# Nanobody mutations against Pyrococcus horikoshii PH0883

The target was the iron-sulfur cluster assembly SufBD family protein PH0883.

Target sequence: MLLNGEDGSMTIKINHVKEYEALVEIYKKEGLDTSLFGNRIAAIIISGDKIIGLNSVPGVKIRGEEVENGVKADIEIADNVKLPFPIHLCTGYLRSEGYQKVIFNIKIGKNSIVKFTSHCIFPYAKDFSHEALTSIKVGENSWVSYEDEHIHGEGVRMISKTEIELNKNARYTGKFSLTKHRAKELKLEMIANLGERSVLELESKVKAVKDDSVEVREVAYLKGAYSRANLKSTVIAFDEARANVVNEAYGFGDYAKGHVECHEIVKGNADVQTVPLLRVKNDKAELTHEASIGRINEAQLMQLMAKGLTDEEATELIIRGLLGEY

Starting nanobody (numbered sequentially, not by an antibody scheme): EVQLVESGGGLVQPGGSLTLSCAASGFTFSSYALGWYRQAPGKKRELVAGITSGGSTVYMDSVKGRFTISRDNAKNSVYLQMNSLRAEDTAVYYCAAKLWYRGSWDYWGQGTLVTVSS

Co-folded model of the target and the binder:
């Protein structure tokens, strides 16, 4: 598919057309939004160590550099930009084995509203290591949402580190999801620094099965007065999986307010440890936490199966009941 | 080698009774949940009765009060007592075993036919 900018407002480069088309077909197969490949969408499409698609739109500049074993990209959103469509970050690896490193440097100007949709697409991976380093700086009064959903094969080892800087009155809402595909080995770290009156909302959802190993660390430094953070981690662990979740909040600013939630559902012999770390450094700051642990009950599962549900359907229904809505 | 061997099927008149047995070998029986499934011609296989590793029992609605599942961990056996049999109970009955937290039944027997007919 050839994508060119009309009227000089956008420039689209598609390299390696067959590989680009393969990613689009994977999105279709997996039920992901293929409109993200449209020519009005600011995007960077990566496969292995190659940039196979690149598009900028008014107010958004994306520059990419192919480096050894990966890609480094700089993404800049100008001041006063309010985008009607998400910015698309597609990171693909279509081989069964190897290593990939991706570095994203994202800077959002003042008074801007933008959404990012990010996908990591590794459907055939059997022995693949992926390293992601992301830096996000959000200018004053700007509002960013960042949704990240992954498609993994059976053998992905992933390390992801994200650093977020929120300036005065900035807002960031982030969601990470890996629940429909194998986690195998996952290390996720998100560290955020909050300026005056800024707001952070982070939610991560991970399902670990078999012998999967999952580590999640989410940290909020509430440095500015009236800063607010909500960190929510949900872990579903089956079989013999292991998960370690650490959510940290540090209250420095006057009237800073933080809340940490950890929810875990266990089936079988899985081992999940969740640790909230709350440090109040200002007597006008308020930090709270909530944690819940639910275990799937054998008799309840079988009762649902006797009513005609499969094991999978019964398990999902019980999980929804324990979490309210998952 | 894992085996589940059913016995006790046969022809019985409506209102009659029958006891199915399933002898298991090759796995740690007490750690498994056990179930009796049935399949009539042209119909989906359905869970008739189940018993957890801890001994709790469950039944499909249409057999509740008429059928009783039990297990004997010392004999590695699971039983289905079927009373007040109806023509609609005619099916091949299968014994199945699973570690309850796994997504599917690990082991199945070959099946034993139960026919309820005048």
């Amino acid at each position: 598919m050839l994508l060119n900018g009309e009227d000089g407002s956008m420039t689209i480069k598609i390299n390696h057309v067959k590989e680009y088309e393969a990613l689009v077909e994977i999105y279709k197969k997996e039920g992901l939004d293929t409109s993200l490949f449209g020519n009005r969408i600011a995007a960077i499409i990566i496969s292995g160590d190659k940039i196979i698609g690149l598009n900028s739109v008014p107010g958004v500049k994306i520059r990419g550099e192919e480096v050894e074993n990966g890609v480094k990209a700089d993404i800049e959103i100008a001041d006063n930009v309010k985008l009607p469509f998400p910015i698309h970050l597609c990171t693909g690896y279509l081989r069964s084995e190897g290593y990939q490193k991706v570095i994203f440097n994202i800077k959002i100007g003042k008074n801007s509203i933008v959404k990012f949709t990010s996908h990591c697409i590794f459907p055939y991976a059997k022995d693949f290591s992926h390293e992601a380093l992301t830096s996000i700086k959000v200018g004053e009064n700007s509002w960013v949402s960042y949704e990240d959903e992954h498609i993994h094969g059976e053998g992905v080892r992933m390390i992801s580190k994200t650093e977020i800087e929120l300036n005065k009155n900035a807002r960031y809402t982030g969601k990470f999801s890996l629940t429909k595909h194998r986690a195998k080995e996952l290390k996720l770290e998100m560290i955020a620094n909050l300026g005056e009156r800024s707001v952070l909302e982070l939610e991560s959802k991970v399902k670990a099965v078999k012998d999967d190993s999952v580590e999640v660390r989410e940290v909020a430094y509430l440095k500015g007065a009236y800063s607010r953070a909500n960190l929510k981690s949900t872990v579903i662990a089956f079989d013999e999986a292991r998960a370690n979740v650490v959510n940290e909040a540090y209250g420095f600013g006057d009237y800073a307010k933080g809340h940490v939630e950890c929810h875990e559902i266990v089936k079988g012999n899985a081992d999940v440890q969740t640790v909230p770390l709350l440090r109040v450094k200002n007597d006008k700051a308020e930090l709270t936490h909530e944690a819940s642990i639910g275990r799937i009950n054998e008799a309840q599962l079988m009762q649902l199966m006797a009513k005609g549900l499969t094991d999978e359907e019964a398990t999902e229904l019980i999980i929804r009941g324990l979490l309210g809505e998952y | 080698e894992v085996q589940l061997v059913e016995s006790g099927g046969g022809l019985v008149q409506p209102g009659g009774s029958l006891t199915l047995s399933c002898a298991a070998s090759g796995f740690t029986f007490s750690s498994y949940a056990l179930g009796w499934y049935r399949q009539a011609p042209g119909k989906k296989r359905e869970l008739v009765a189940g018993i957890t590793s801890g001994g709790s029992t469950v039944y499909m609605d249409s057999v509740k009060g008429r059928f009783t599942i039990s297990r004997d961990n010392a004999k590695n056996s699971v039983y289905l007592q079927m009373n007040s049999l109806r023509a609609e109970d005619t099916a091949v009955y299968y014994c199945a075993a699973k570690l309850w937290y796994r997504g599917s039944w690990d082991y199945w027997g070959q099946g034993t036919l139960v026919t309820v007919s005048s």

All structures and binding outcomes here were predicted by computation, and none came from an assay.

## 1. S56T and W100F

This mutant underperformed the starting design in silico. In the binder's CDR3, Trp100 had lain against target Lys267, Ile296, Glu298 and Leu301, whereas the smaller phenylalanine reached only Glu298. In CDR2, Thr56 settled against target Ala299, which serine had only grazed, while Val58 lost target Ala306. The smaller ring was the likelier cause, though the mutations were not separated.

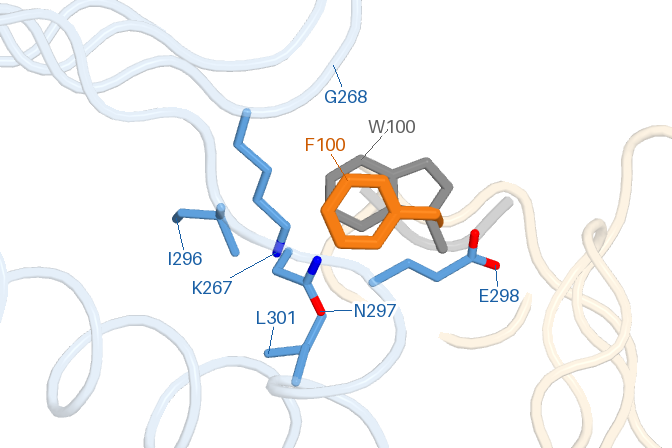
W100F among target Lys267, Ile296, Glu298 and Leu301, with the old side chain gray, the new one orange and target residues blue. In every panel, a dashed line is a polar contact in that particular model; only those that persist from model to model count as bonds in the text.

## 2. W100Y and Y101E

Predicted affinity was lower than for the starting design, still the running best. Beside binder Trp100, Tyr101 had rested on target Asp239, Lys267 and Gly268. The mutant could not be placed reliably, so its contacts were unknown. Lost aromatic surface and a new negative charge near Asp239 were both plausible costs.

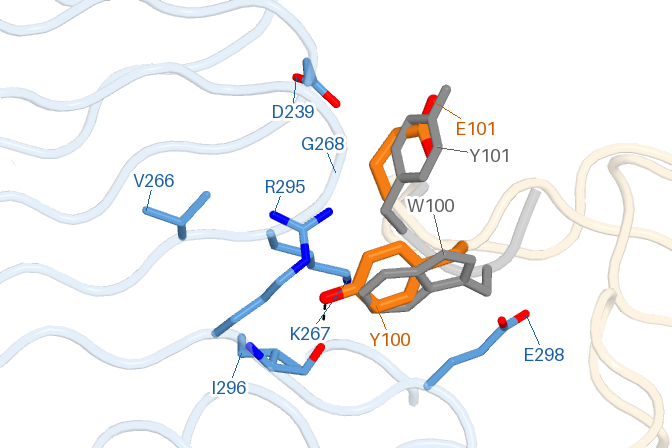
W100Y and Y101E with target residues including Asp239, Lys267, Ile296 and Glu298.

## 3. K64E and S104G

These mutations left predicted affinity about level and were not kept. Framework position 64 made no lasting target contact with either side chain. Unlike serine, Gly104 engaged the target, through a backbone hydrogen bond to Asp311. However, binder Trp100 lost target Leu301 and binder Tyr101 lost target Asp239, which may have cancelled the gain.

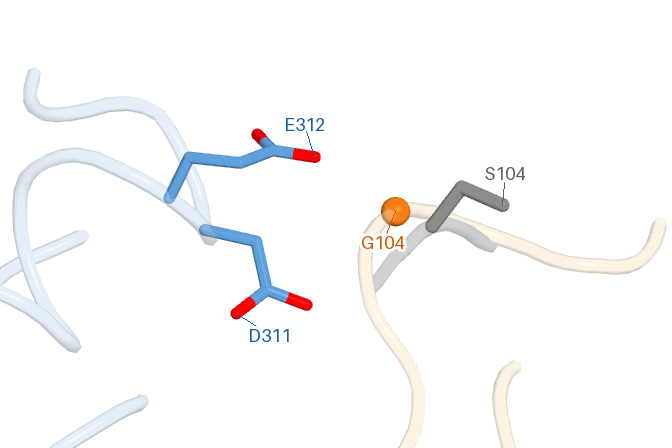
S104G beside target Asp311 and Glu312.

## 4. S53R and S56T

The pair was predicted to stabilize the complex, and this mutant became the running best. In CDR2, Ser53 had hydrogen-bonded to target Glu298. Arginine preserved the backbone hydrogen bond and formed a salt bridge with the carboxylate. Thr56, with its extra methyl group, again fitted against target Ala299, while binder Ala33 lost target Met302. Charge pairing probably helped, but threonine may have shared the credit.

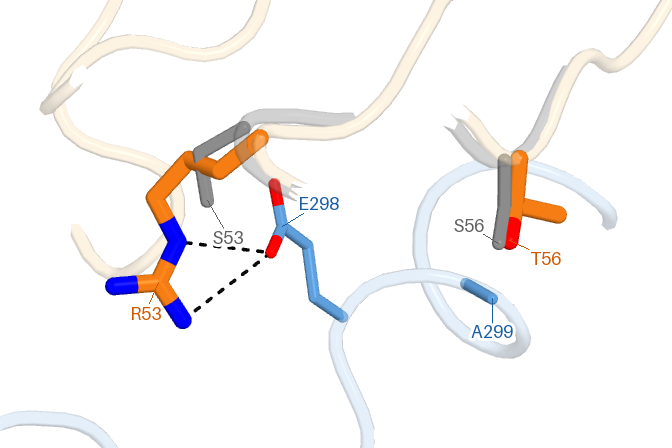
S53R and S56T with target Glu298 and Ala299.

## 5. R53S and D61E

The modelled interface deteriorated relative to the new running best. Restoring serine traded the salt bridge to target Glu298 for a hydrogen bond. In the framework, Asp61 had paired with target Lys307, but the longer glutamate found no stable partner. Binder Ala33 regained target Met302, apparently too little to offset the lost charge pairs.

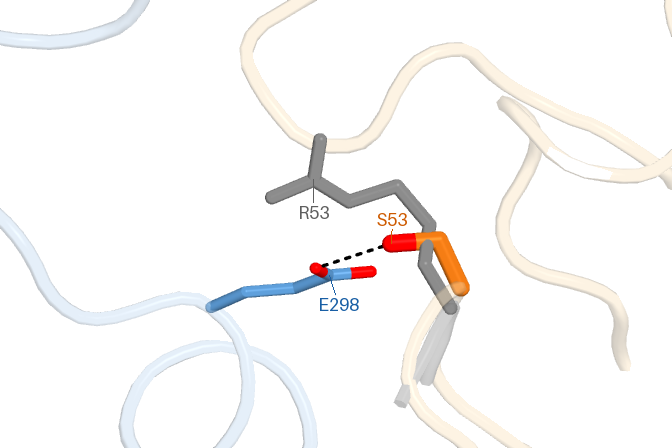
R53S next to target Glu298.

## 6. G103P

This CDR3 mutant performed much like the running best in silico and was set aside. Gly103 had only brushed target Asp311, whereas proline leaned on target Glu312. Binder Trp100 also gained target Gly268, but the salt bridge from binder Asp61 to target Lys307 disappeared, suggesting an even trade.

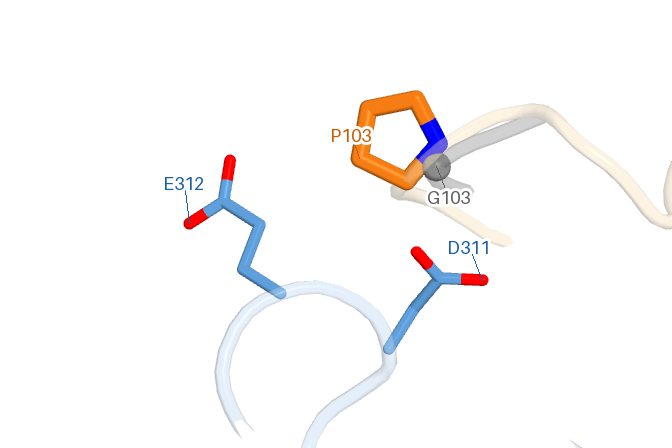
G103P with target Asp311 and Glu312.

## 7. S31K, A33S, K64E and L99V

Predicted affinity was higher, and all four mutations were carried forward. In CDR1, Ala33 had scarcely reached target Glu298, and the serine hydroxyl now hydrogen-bonded to it. K64E removed a positive charge near target Lys307, possibly easing repulsion, although it had brought no net gain in mutant 3.

Binder positions 31 and 99 had no persistent target contact before or after. Elsewhere in the binder, Trp100 gained target Gly268 and Trp105 lost target Met302. The new hydrogen bond was a reasonable explanation, but no single mutation could be credited.

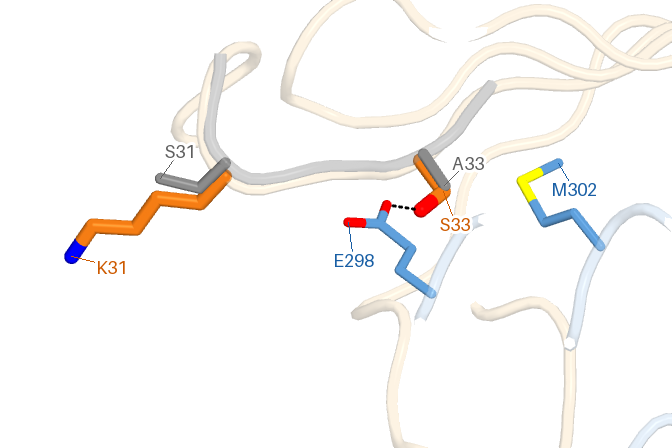
A33S and S31K, shown with target Glu298 and Met302.

## 8. V99I

The modelled interface neither improved nor deteriorated appreciably, so Val99 stayed. Neither branched side chain engaged the target. Binder Arg53 lost its packing against target Glu298, and binder Tyr101 lost a hydrogen bond to target Asn269, at no evident cost.

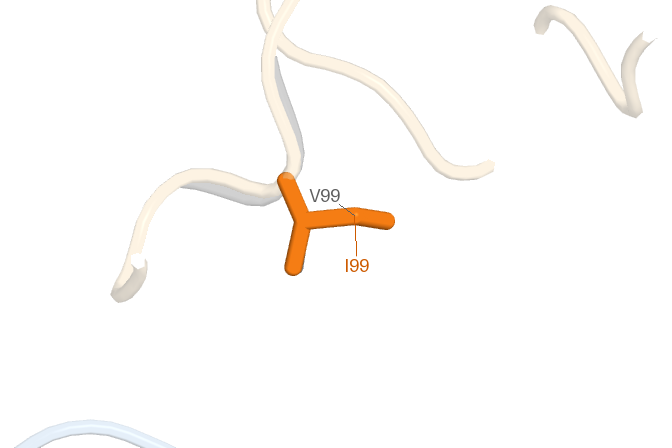
V99I, with no target residue near enough to draw.

## 9. V99L, G103P and S104N

This combination slightly underperformed the running best in silico. Pro103 again met target Glu312, replacing glycine's glancing contact with Asp311. Binder positions 99 and 104 remained without lasting partners, and Tyr101 lost its hydrogen bond to target Asn269. That bond had also vanished in mutant 8, so the contacts did not clearly explain the dip.

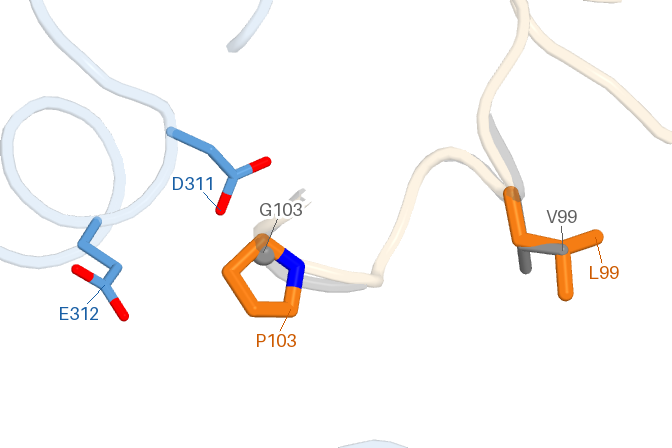
G103P and V99L, shown with target Asp311 and Glu312.

## 10. T52Y

This single mutation was predicted to destabilize the complex severely. In CDR2, Thr52 had nestled against the target's helical Glu298 and Ala299. With tyrosine, no trustworthy binding arrangement emerged. The large ring probably could not fit where the compact threonine had sat.

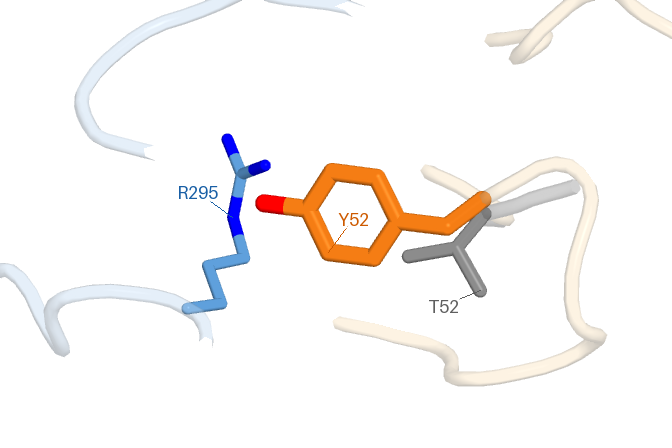
T52Y with target Arg295, the old binder overlaid on the new pose.

## 11. S33T and G103P

The modelled interface improved slightly, making this mutant the running best. Binder Thr33 retained serine's hydrogen bond to target Glu298 and added contact with Met302, as suits a side chain carrying both a hydroxyl and a methyl. Pro103 lay against target Asp311 and Glu312, where glycine had made little contact, and binder Trp105 regained Met302. Since G103P alone had been neutral in an earlier background, threonine seemed the likelier contributor.

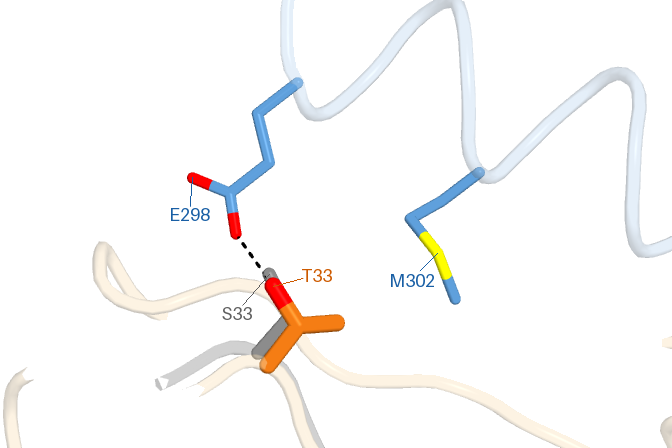
S33T beside target Glu298 and Met302.

## 12. V99I and S104G

Predicted affinity was slightly lower than for the running best. Binder position 99 still had no steady partner. Gly104 made a backbone hydrogen bond to target Asp311 that serine had lacked, but neighbouring Pro103 lost its contact with that residue. Binder Trp100 gained target Asn297. As in mutant 3, the added bond brought no net benefit, perhaps because glycine made the loop more flexible.

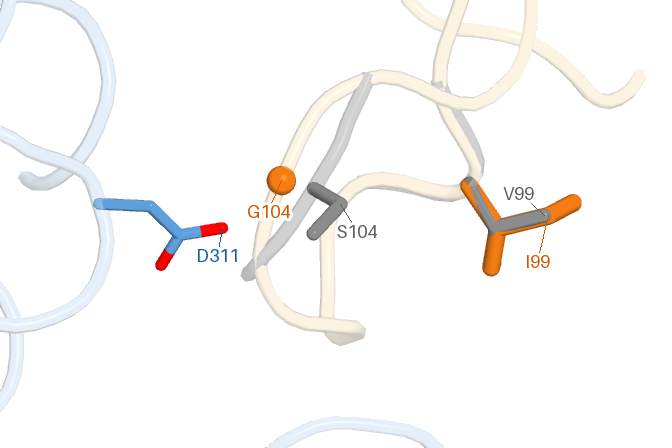
S104G and V99I, shown with target Asp311.

## 13. P103D

In silico, this mutant roughly matched the running best, which kept its proline. Aspartate still touched target Asp311 but gave up Glu312. Tolerance of an acid beside these acidic residues suggested that binder position 103 contributed little through its side chain.

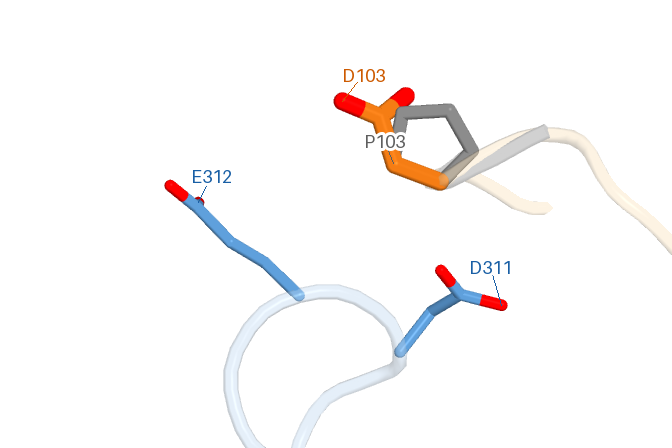
P103D next to target Asp311 and Glu312.

## 14. V99L and S104N

Together these mutations were predicted to destabilize the complex, and they were dropped. Neither binder position held a steady target contact before or after, so the contacts offered no explanation. An indirect effect on the shape of CDR3 was possible.

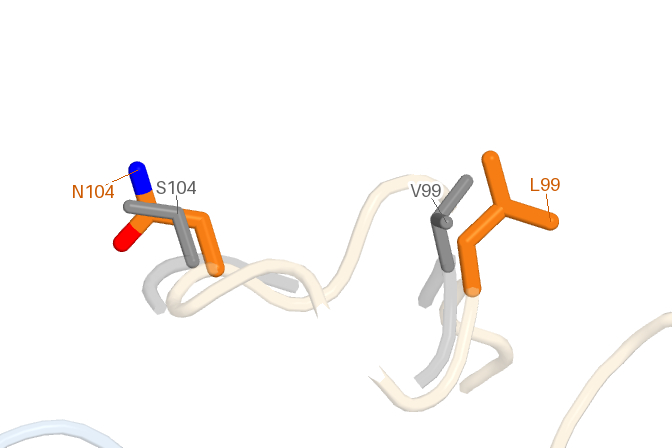
V99L and S104N, with no target residue within drawing range.

## The final design

Mutant 11 was the overall best. It carried S31K, A33T, S53R, S56T, K64E, L99V and G103P, and far outperformed the starting design in silico. Confidence in its predicted interface was moderate.

Final sequence: EVQLVESGGGLVQPGGSLTLSCAASGFTFSKYTLGWYRQAPGKKRELVAGITRGGTTVYMDSVEGRFTISRDNAKNSVYLQMNSLRAEDTAVYYCAAKVWYRPSWDYWGQGTLVTVSS

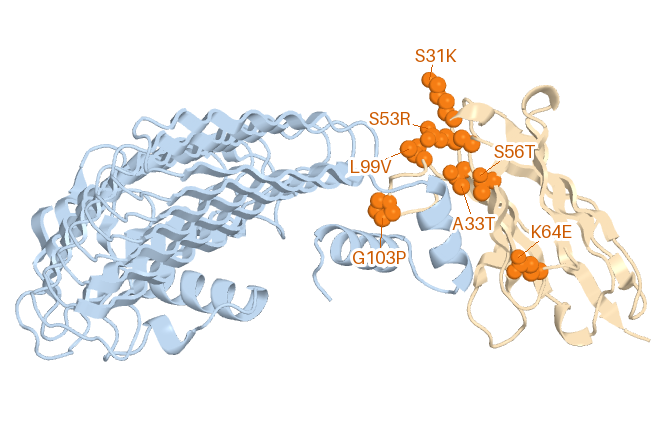
The whole final complex, with the target pale blue, the binder pale orange and side chains that differ from the start as orange spheres.

## What the predictions favored

The modelled interface centred on the target's helical residues from Glu298 to Glu312. Around Glu298, the predictions favored arginine at binder position 53, a small hydroxyl-bearing residue at 33 and a compact threonine at 52. Binder Leu47, Thr56, Val58 and Trp105 covered the largely nonpolar surface of target Ala299, Met302, Met305 and Ala306. Salt bridges joined binder Asp61 to target Lys307 and binder Lys98 to target Asp311. Positions 47, 58, 98 and 105 were never varied, so their roles rested on contacts alone.

In CDR3, the predictions favored keeping large aromatics, with Trp100 spanning target Lys267, Ile296, Glu298 and Leu301, and Tyr101 reaching Asp239, Glu240 and Gly268. Binder position 103 tolerated glycine, proline or aspartate, while 99 accepted valine or isoleucine.

The clearest thing to avoid was a bulky ring at binder position 52. The predictions also disfavored smaller rings at 100, glutamate at 101 or 61, and Leu99 together with Asn104, although these were tested only in combinations.